# Substitutions in a nanobody against a copper chaperone

The target is a copper chaperone from a Saprospirales bacterium, possibly one domain of it: MKSIILFFSIIAMGFSANAQYDHFSVRVDGLGCSFCAYGIESKFNELDGIKDIEVDLSSGTVTYKVSAGMEMDYELVKKMVDEAGYTTISVAIERADGTSGEYKVKKASDEAKMREASVKVYGNCGMCKDRIEKAALSVRGVESAKWDAESQTLEVIYNADRTNLNRVHRAVARVGHDTDEVTARDRVYNNLQECCKYERRD

The starting nanobody, numbered sequentially along its chain: QVQLQESGGGLVQAGGSLRLSCAASGNSISTDPVGWYRQAPGKEREFVAGIRGTIPVYADSVKGRFTISRDNAKNTVYLQMNSLKPEDTAVYYCAAYDTDEDYEYWGQGTQVTVSS

Modelled complex:
Amino acid sequence: MKSIILFFSIIAMGFSANAQYDHFSVRVDGLGCSFCAYGIESKFNELDGIKDIEVDLSSGTVTYKVSAGMEMDYELVKKMVDEAGYTTISVAIERADGTSGEYKVKKASDEAKMREASVKVYGNCGMCKDRIEKAALSVRGVESAKWDAESQTLEVIYNADRTNLNRVHRAVARVGHDTDEVTARDRVYNNLQECCKYERRD
Amino acid sequence: QVQLQESGGGLVQAGGSLRLSCAASGNSISTDPVGWYRQAPGKEREFVAGIRGTIPVYADSVKGRFTISRDNAKNTVYLQMNSLKPEDTAVYYCAAYDTDEDYEYWGQGTQVTVSS
């Protein structure tokens, strides 16, 4: 029976109709408060064509999609974030045609003040990696955060004029992961998924 | 440690006005984002208005009727509520976000009742 080929053709046409969006991921400085998501969402909703806005307060990330024919670029995103009272850290764009890019805001003095550090952060799994890295990246002045489960080490690059390691320790602890300097609150740790739990030190 | 105390709630007729106060003690909230939230019986808590620096943000349901402001000398945030409607009836809470500690403090709430 060769009827399967005709069904695949129909399915393919359906998928083509759905694949016409550009995807945006925006890292925003200052998204720590409960209502911060509302302020950003409210600003972005003023522009027709933005869909599926999601704000992850733990990472300071705003994601959404727009129709591929819209002329939305880094400059417009930065303008909207500025007008909402926040600061853009970066904009990652994945276009419907498969091209992609990431645009970072440059600061004139930042290079001379950058510090690299290692932080012991306890966790067990790939979901821990995402949670830990997003929490560290939500700290103003953190440029890079990479956590490795085998070494249980978070490698951080940060601007020493804007932040310090204690803020990174506290940010990671607020999402449920102990460090060698800061203990997460029991309530937050106990709410982690089981694969993220480990034997805690006192 | 910051402690927040709401005041200014009460019973008011529809179309009336109230001013809520969120007074902070223990530490300054002058640089902290501060928000007002409300919870009606049987409903989830919802955002009403917030202020970050000098920039206010309002829920659509209160925009144009409510005004948030801060008085840093008094360590207090205000919510001026005008043109009140029965659907504004709720317990109103304030919350301040301590950026240095990455921690949010909540008040105990004040009741607002709008009669028709």

All structures and outcomes here are computed predictions, and none has been tested by experiment.

## Variant 1: G50N and Y103F

Gly50 in CDR2 grazes target Phe35, and Tyr103 in CDR3 rests against target Arg174. Compared with the starting design, the predicted effect is negative. No reliable pose emerges, so contacts cannot show which substitution is responsible. The starting design remains the current lead.

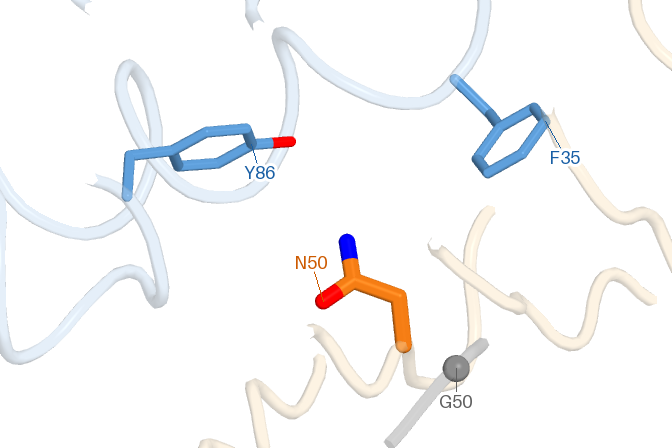
G50N near target Phe35 and Tyr86, with the old side chain gray, the new one orange and target residues blue. Throughout, dashed lines are the polar contacts of just the one model drawn; the text goes by what most predictions agree on, which may be fewer bonds.

## Variant 2: G50Y and D102G

Gly50 offers target Phe35 very little, and CDR3's Asp102 only brushes target Arg167 and Arg174. The pair has a positive predicted effect, making this the current lead.

The pose shifts, and Tyr50 packs against target Phe35 and Gly39, probably filling space that glycine left empty. Gly102 lightly touches target Ser138 and Val139, while binder Tyr97 and Thr99 gain hydrogen bonds to the backbone of target Ser138 and Arg140, respectively. Glycine's flexibility may let CDR3 settle there, though neither substitution can be credited alone.

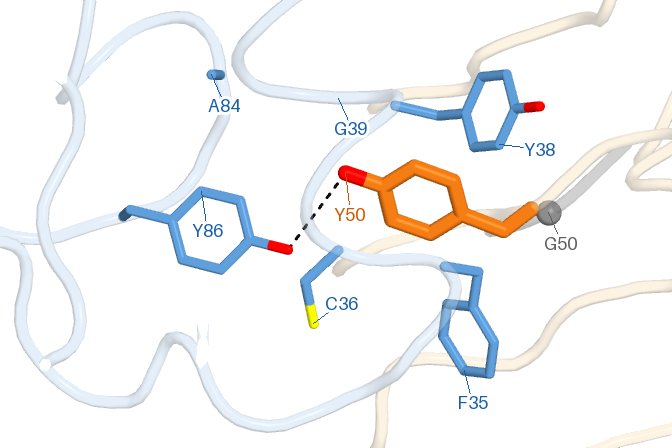
G50Y among target Phe35, Cys36, Tyr38, Gly39, Ala84 and Tyr86.

## Variant 3: Y50G and D100Y

Tyr50 lies against target Phe35 and Gly39, and CDR3's Asp100 forms a salt bridge with target Arg167. The predicted effect is negative. Gly50 hardly reaches target Phe35, and Tyr100 still touches the arginine but cannot pair with its charge. Lost packing and lost charge pairing may both contribute.

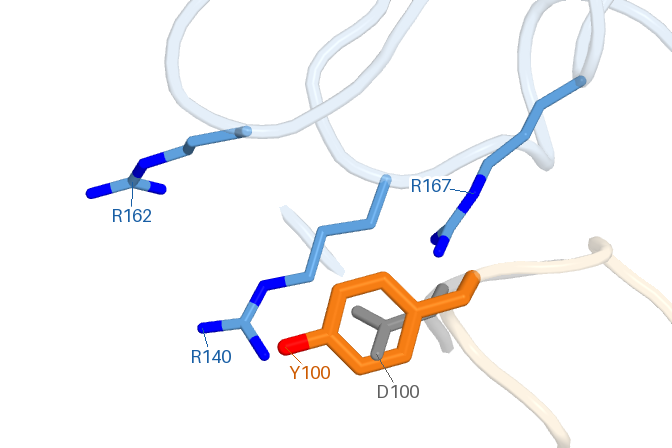
D100Y beside target Arg140, Arg162 and Arg167.

## Variant 4: D32Y and G102D

Asp32 in CDR1 has no steady target contact, while Gly102 skims target Ser138 and Val139. Together the substitutions have a strongly negative predicted effect, and the nanobody cannot be placed with confidence. Aspartate may not suit the shifted CDR3, but a bulky Tyr32 could also disturb CDR1.

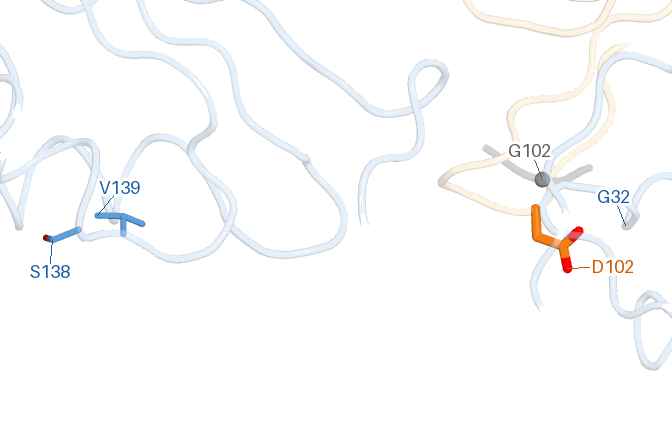
G102D near target Gly32, Ser138 and Val139.

## Variant 5: G35S and D100H

The binder's Gly35, in CDR1, grazes the target's Phe35, and Asp100 pairs with target Arg167. A large negative effect is predicted, with no dependable pose. Mostly neutral histidine is unlikely to preserve the salt bridge, and even serine might crowd the target's ring.

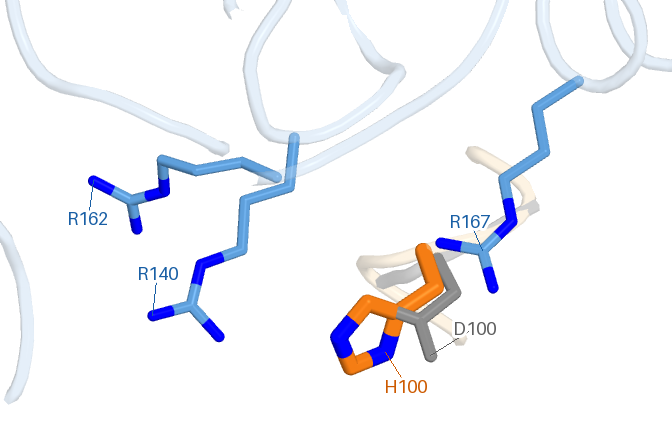
D100H beside target Arg140, Arg162 and Arg167.

## Variant 6: Y50P and G102Y

Tyr50 covers target Phe35 and Gly39, and Gly102 sits lightly by target Ser138 and Val139. The predicted effect is sharply negative. The new contacts are unresolved, but proline removes the aromatic ring and may distort the strand, while tyrosine may be too bulky for position 102.

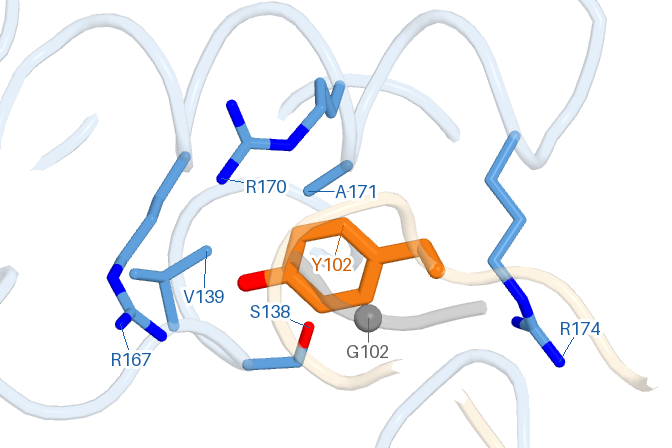
G102Y among target Ser138, Val139, Arg167, Arg170 and Arg174.

## Variant 7: I55R and E104D

Ile55 in CDR2 brushes the target from Asp82 to Gly85. Glu104 in CDR3 hydrogen-bonds to the side chain and backbone of target Ser34 and leans on target Phe35. Here the predicted effect is strongly negative, and the pose is uncertain. Aspartate keeps the charge but may be too short to reach the serine, although Arg55 could share the blame.

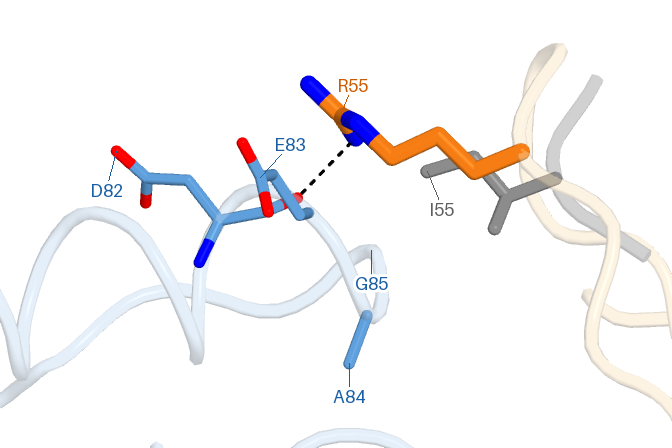
I55R beside target Asp82, Glu83, Ala84 and Gly85.

## Variant 8: R52N and Y58F

In CDR2, Arg52 hydrogen-bonds to the backbone of target Gly85 and lies against it and target Tyr86. Tyr58 makes no lasting contact. The predicted effect is positive, and both substitutions join the current lead.

Asn52 keeps the hydrogen bond, and Phe58 just reaches target Ser42. Binder Pro33, Tyr37 and Phe47 gain packing with target Cys36, Tyr38 and Gly39, respectively. A shorter side chain at 52 may permit a closer fit, but its contribution cannot be separated from that of Phe58.

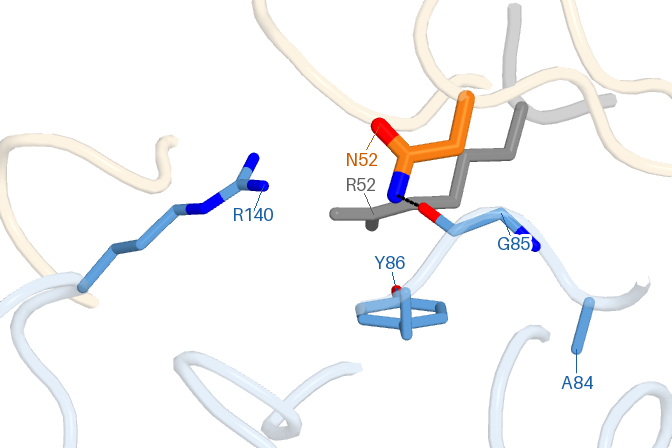
R52N near target Ala84, Gly85, Tyr86 and Arg140.

## Variant 9: P33Q and Y97V

Pro33 in CDR1 nestles against target Cys33, Phe35 and Cys36. Tyr97 in CDR3 covers target Gly32 and Cys33 and hydrogen-bonds to the backbone of target Ser138. Replacing both has a large negative predicted effect and leaves no trustworthy pose. Polar glutamine probably suits this largely nonpolar patch poorly, and valine lacks tyrosine's reach and hydroxyl.

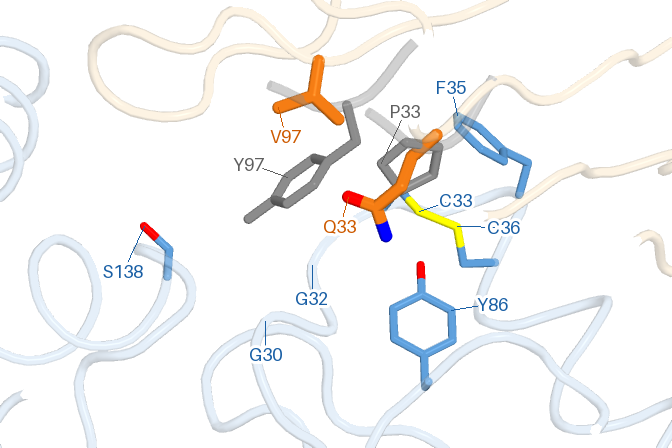
P33Q and Y97V laid onto the earlier pose, near target Gly32, Cys33, Phe35, Cys36 and Ser138.

## Variant 10: Y50G and G102D

Tyr50 now contacts target Phe35, Cys36, Gly39, Ala84 and Tyr86, with a hydrogen bond to the Ala84 backbone. Gly102 grazes target Ser138. The predicted effect of restoring the starting residues is strongly negative.

In a shifted pose, Gly50 only brushes target Phe35 and Asp102 scarcely meets target Gly32. The packing gained by binder Pro33, Tyr37 and Phe47 in variant 8 disappears, suggesting that it depends on Tyr50, Gly102 or both.

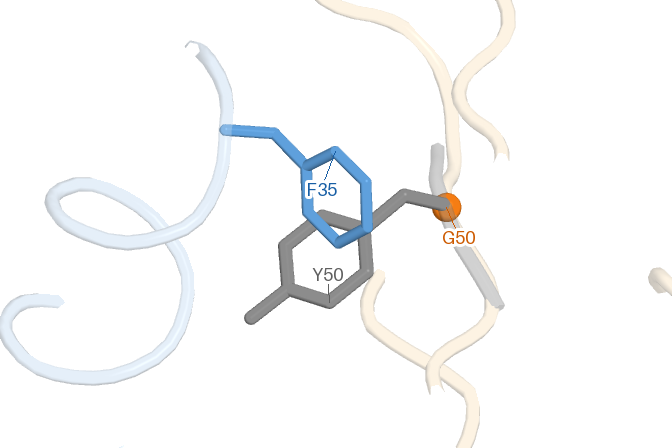
Y50G beside target Phe35, with the old binder laid onto the new pose.

## Variant 11: G102H and Y103V

Gly102 is in faint contact with target Ser138, and Tyr103 lies along target Arg174. The prediction is a large negative effect, without a reliable pose. Histidine may restrict the loop, while valine gives up a flat ring suited to packing against arginine.

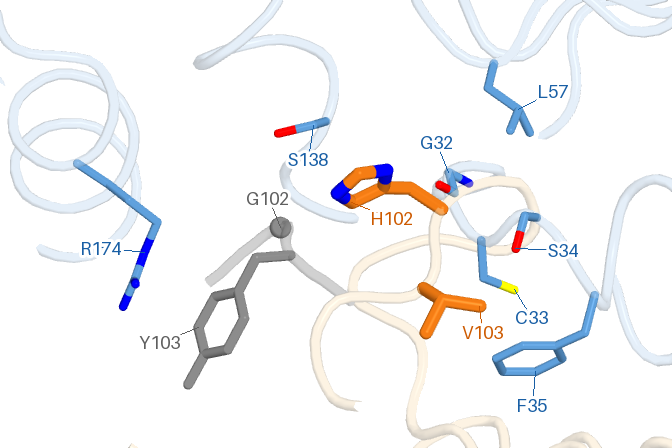
G102H and Y103V laid onto the earlier pose, near target Gly32 to Phe35, Ser138 and Arg174.

## Variant 12: N52R and G102E

Asn52 hydrogen-bonds to the backbone of target Gly85, and Gly102 skims target Ser138. This pair's predicted effect is strongly negative, and no clear pose forms. Earlier leads accommodate Arg52, so suspicion falls more on Glu102, though it is not tested alone.

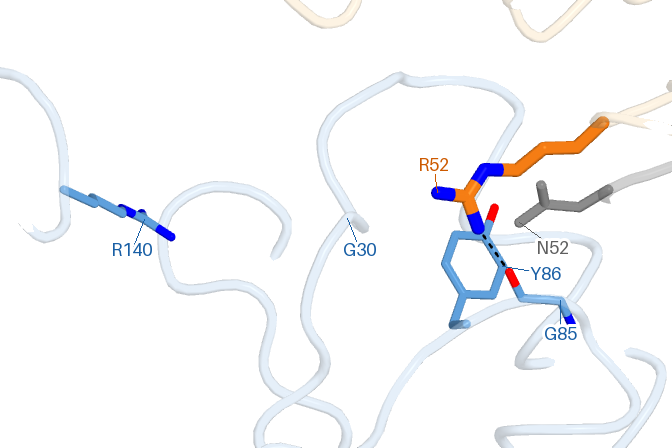
N52R near target Gly30, Gly85, Tyr86 and Arg140.

## Variant 13: Y50I and G102N

Tyr50 bridges the target's Phe35 helix and its Ala84 and Tyr86, while Gly102 brushes target Ser138. The predicted effect is heavily negative.

The pose moves. Ile50 retains packing only with target Phe35 and Cys36, Asn102 has no steady contact, and binder Pro33 and Phe47 come off target Phe35. Hydrophobicity at 50 may be insufficient without tyrosine's length and hydroxyl, although losing Gly102 could matter as much.

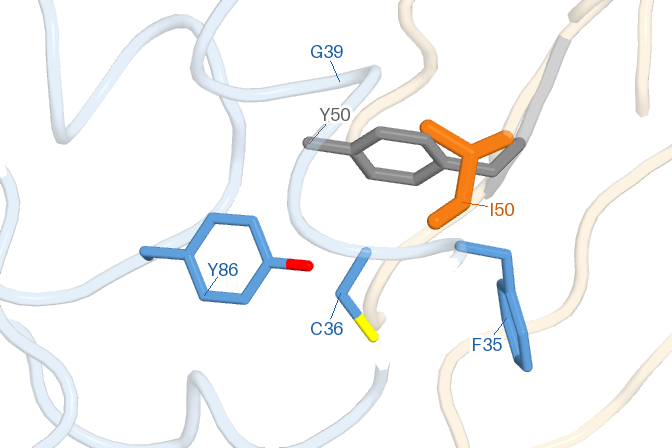
Y50I among target Phe35, Cys36, Gly39 and Tyr86, with the old binder laid onto the new pose.

## Variant 14: Y103W and E104S

Tyr103 rests on target Arg174. Glu104 hydrogen-bonds to target Ser34 and touches the flanking Cys33 and Phe35. A strongly negative effect is predicted, and the new contacts cannot be established. Serine, like aspartate earlier, may fall short of target Ser34, and tryptophan may crowd the loop.

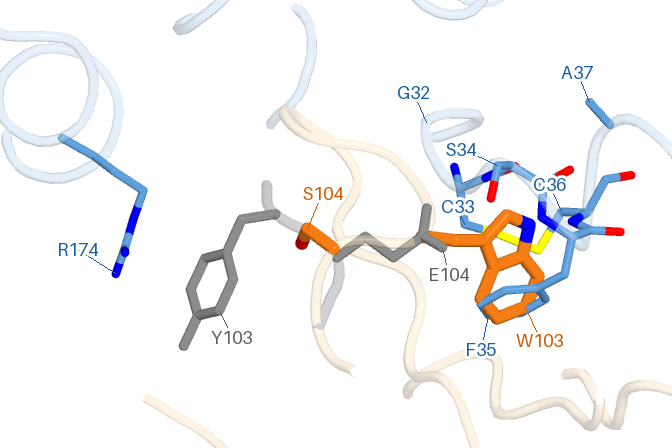
E104S and Y103W laid onto the earlier pose, near target Cys33, Ser34, Phe35 and Arg174.

## Variant 15: G35R and E101D

Binder Gly35 lightly touches target Phe35, and CDR3's Glu101 forms a salt bridge with target Arg170. The predicted effect is negative by a wide margin, with no convincing pose. Arginine probably lacks room beside the target's ring, and the shorter acid may strain the salt bridge.

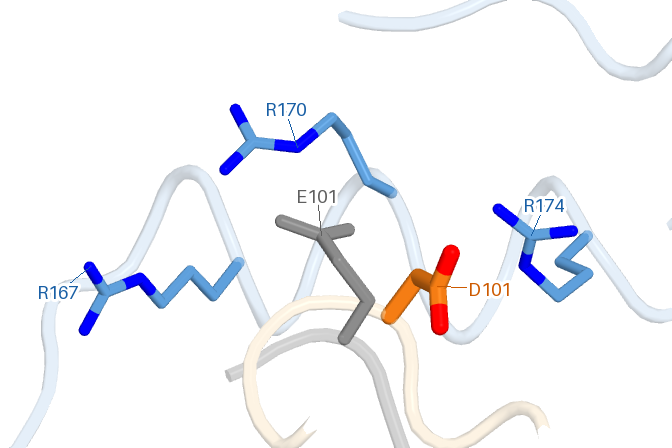
E101D laid onto the earlier pose, beside target Arg167, Arg170 and Arg174.

## Variant 16: A95I and T99D

In CDR3, Ala95 contacts target Phe35, while Thr99 lies against target Arg140 and shares a backbone hydrogen bond with it. The predicted effect is positive, so this variant becomes the current lead.

Ile95 presents a larger hydrophobic side chain to target Phe35, which binder Tyr97 now also contacts. Asp99 forms a salt bridge with target Arg167. Together these gains appear to outweigh the loss of binder Tyr37's hydrogen bonds to target Ser34 and Phe35, and of binder Phe47's packing on that ring.

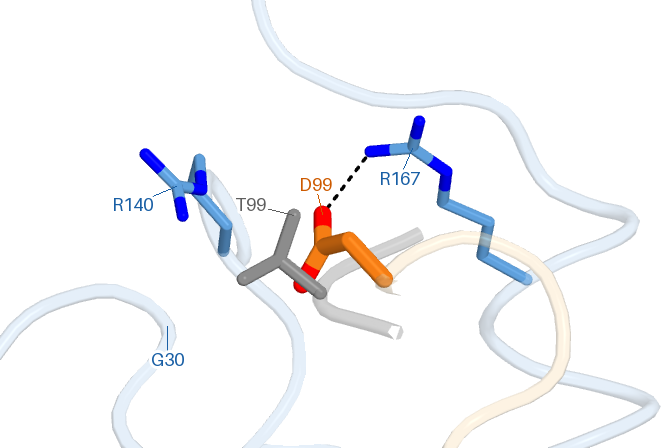
T99D near target Gly30, Arg140 and Arg167.

## What the predictions favor

Variant 16 is the best design overall, carrying G50Y, R52N, Y58F, A95I, T99D and D102G: QVQLQESGGGLVQAGGSLRLSCAASGNSISTDPVGWYRQAPGKEREFVAYINGTIPVFADSVKGRFTISRDNAKNTVYLQMNSLKPEDTAVYYCIAYDDDEGYEYWGQGTQVTVSS

Relative to the start, the predicted effect is strongly positive, and the interface is modelled with moderate confidence.

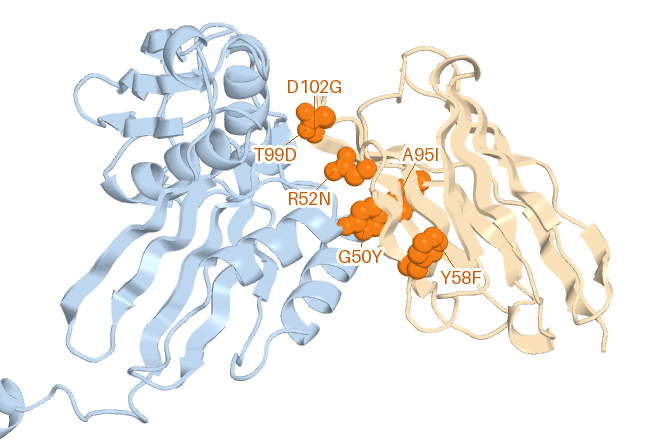
The final complex, with the target pale blue, the binder pale orange and side chains that differ from the start as orange spheres.

Because substitutions come in pairs, preferences at single positions are inferences. The predictions favor a nonpolar cradle around target Phe35 and its neighbors, built from binder Pro33, Tyr50, Ile95 and Tyr97 with framework Tyr37 and Phe47. Tyrosine seems to suit position 50 because it both packs there and reaches the backbone of target Ala84.

Around this core, they favor compact, polar Asn52 for the backbone of target Gly85, and the full length of Glu104 for target Ser34. Acidic residues at binder positions 99 to 101 complement the target helix bearing Arg167, Arg170 and Arg174, with Asp99 and Asp100 both pairing with Arg167.

The predictions also favor keeping glycine at binder positions 35 and 102, where room or flexibility seems to matter more than contact. They disfavor designs that replace Pro33 or the tyrosines at 50, 97 and 103, remove the charge at 100, or shorten the glutamates at 101 and 104.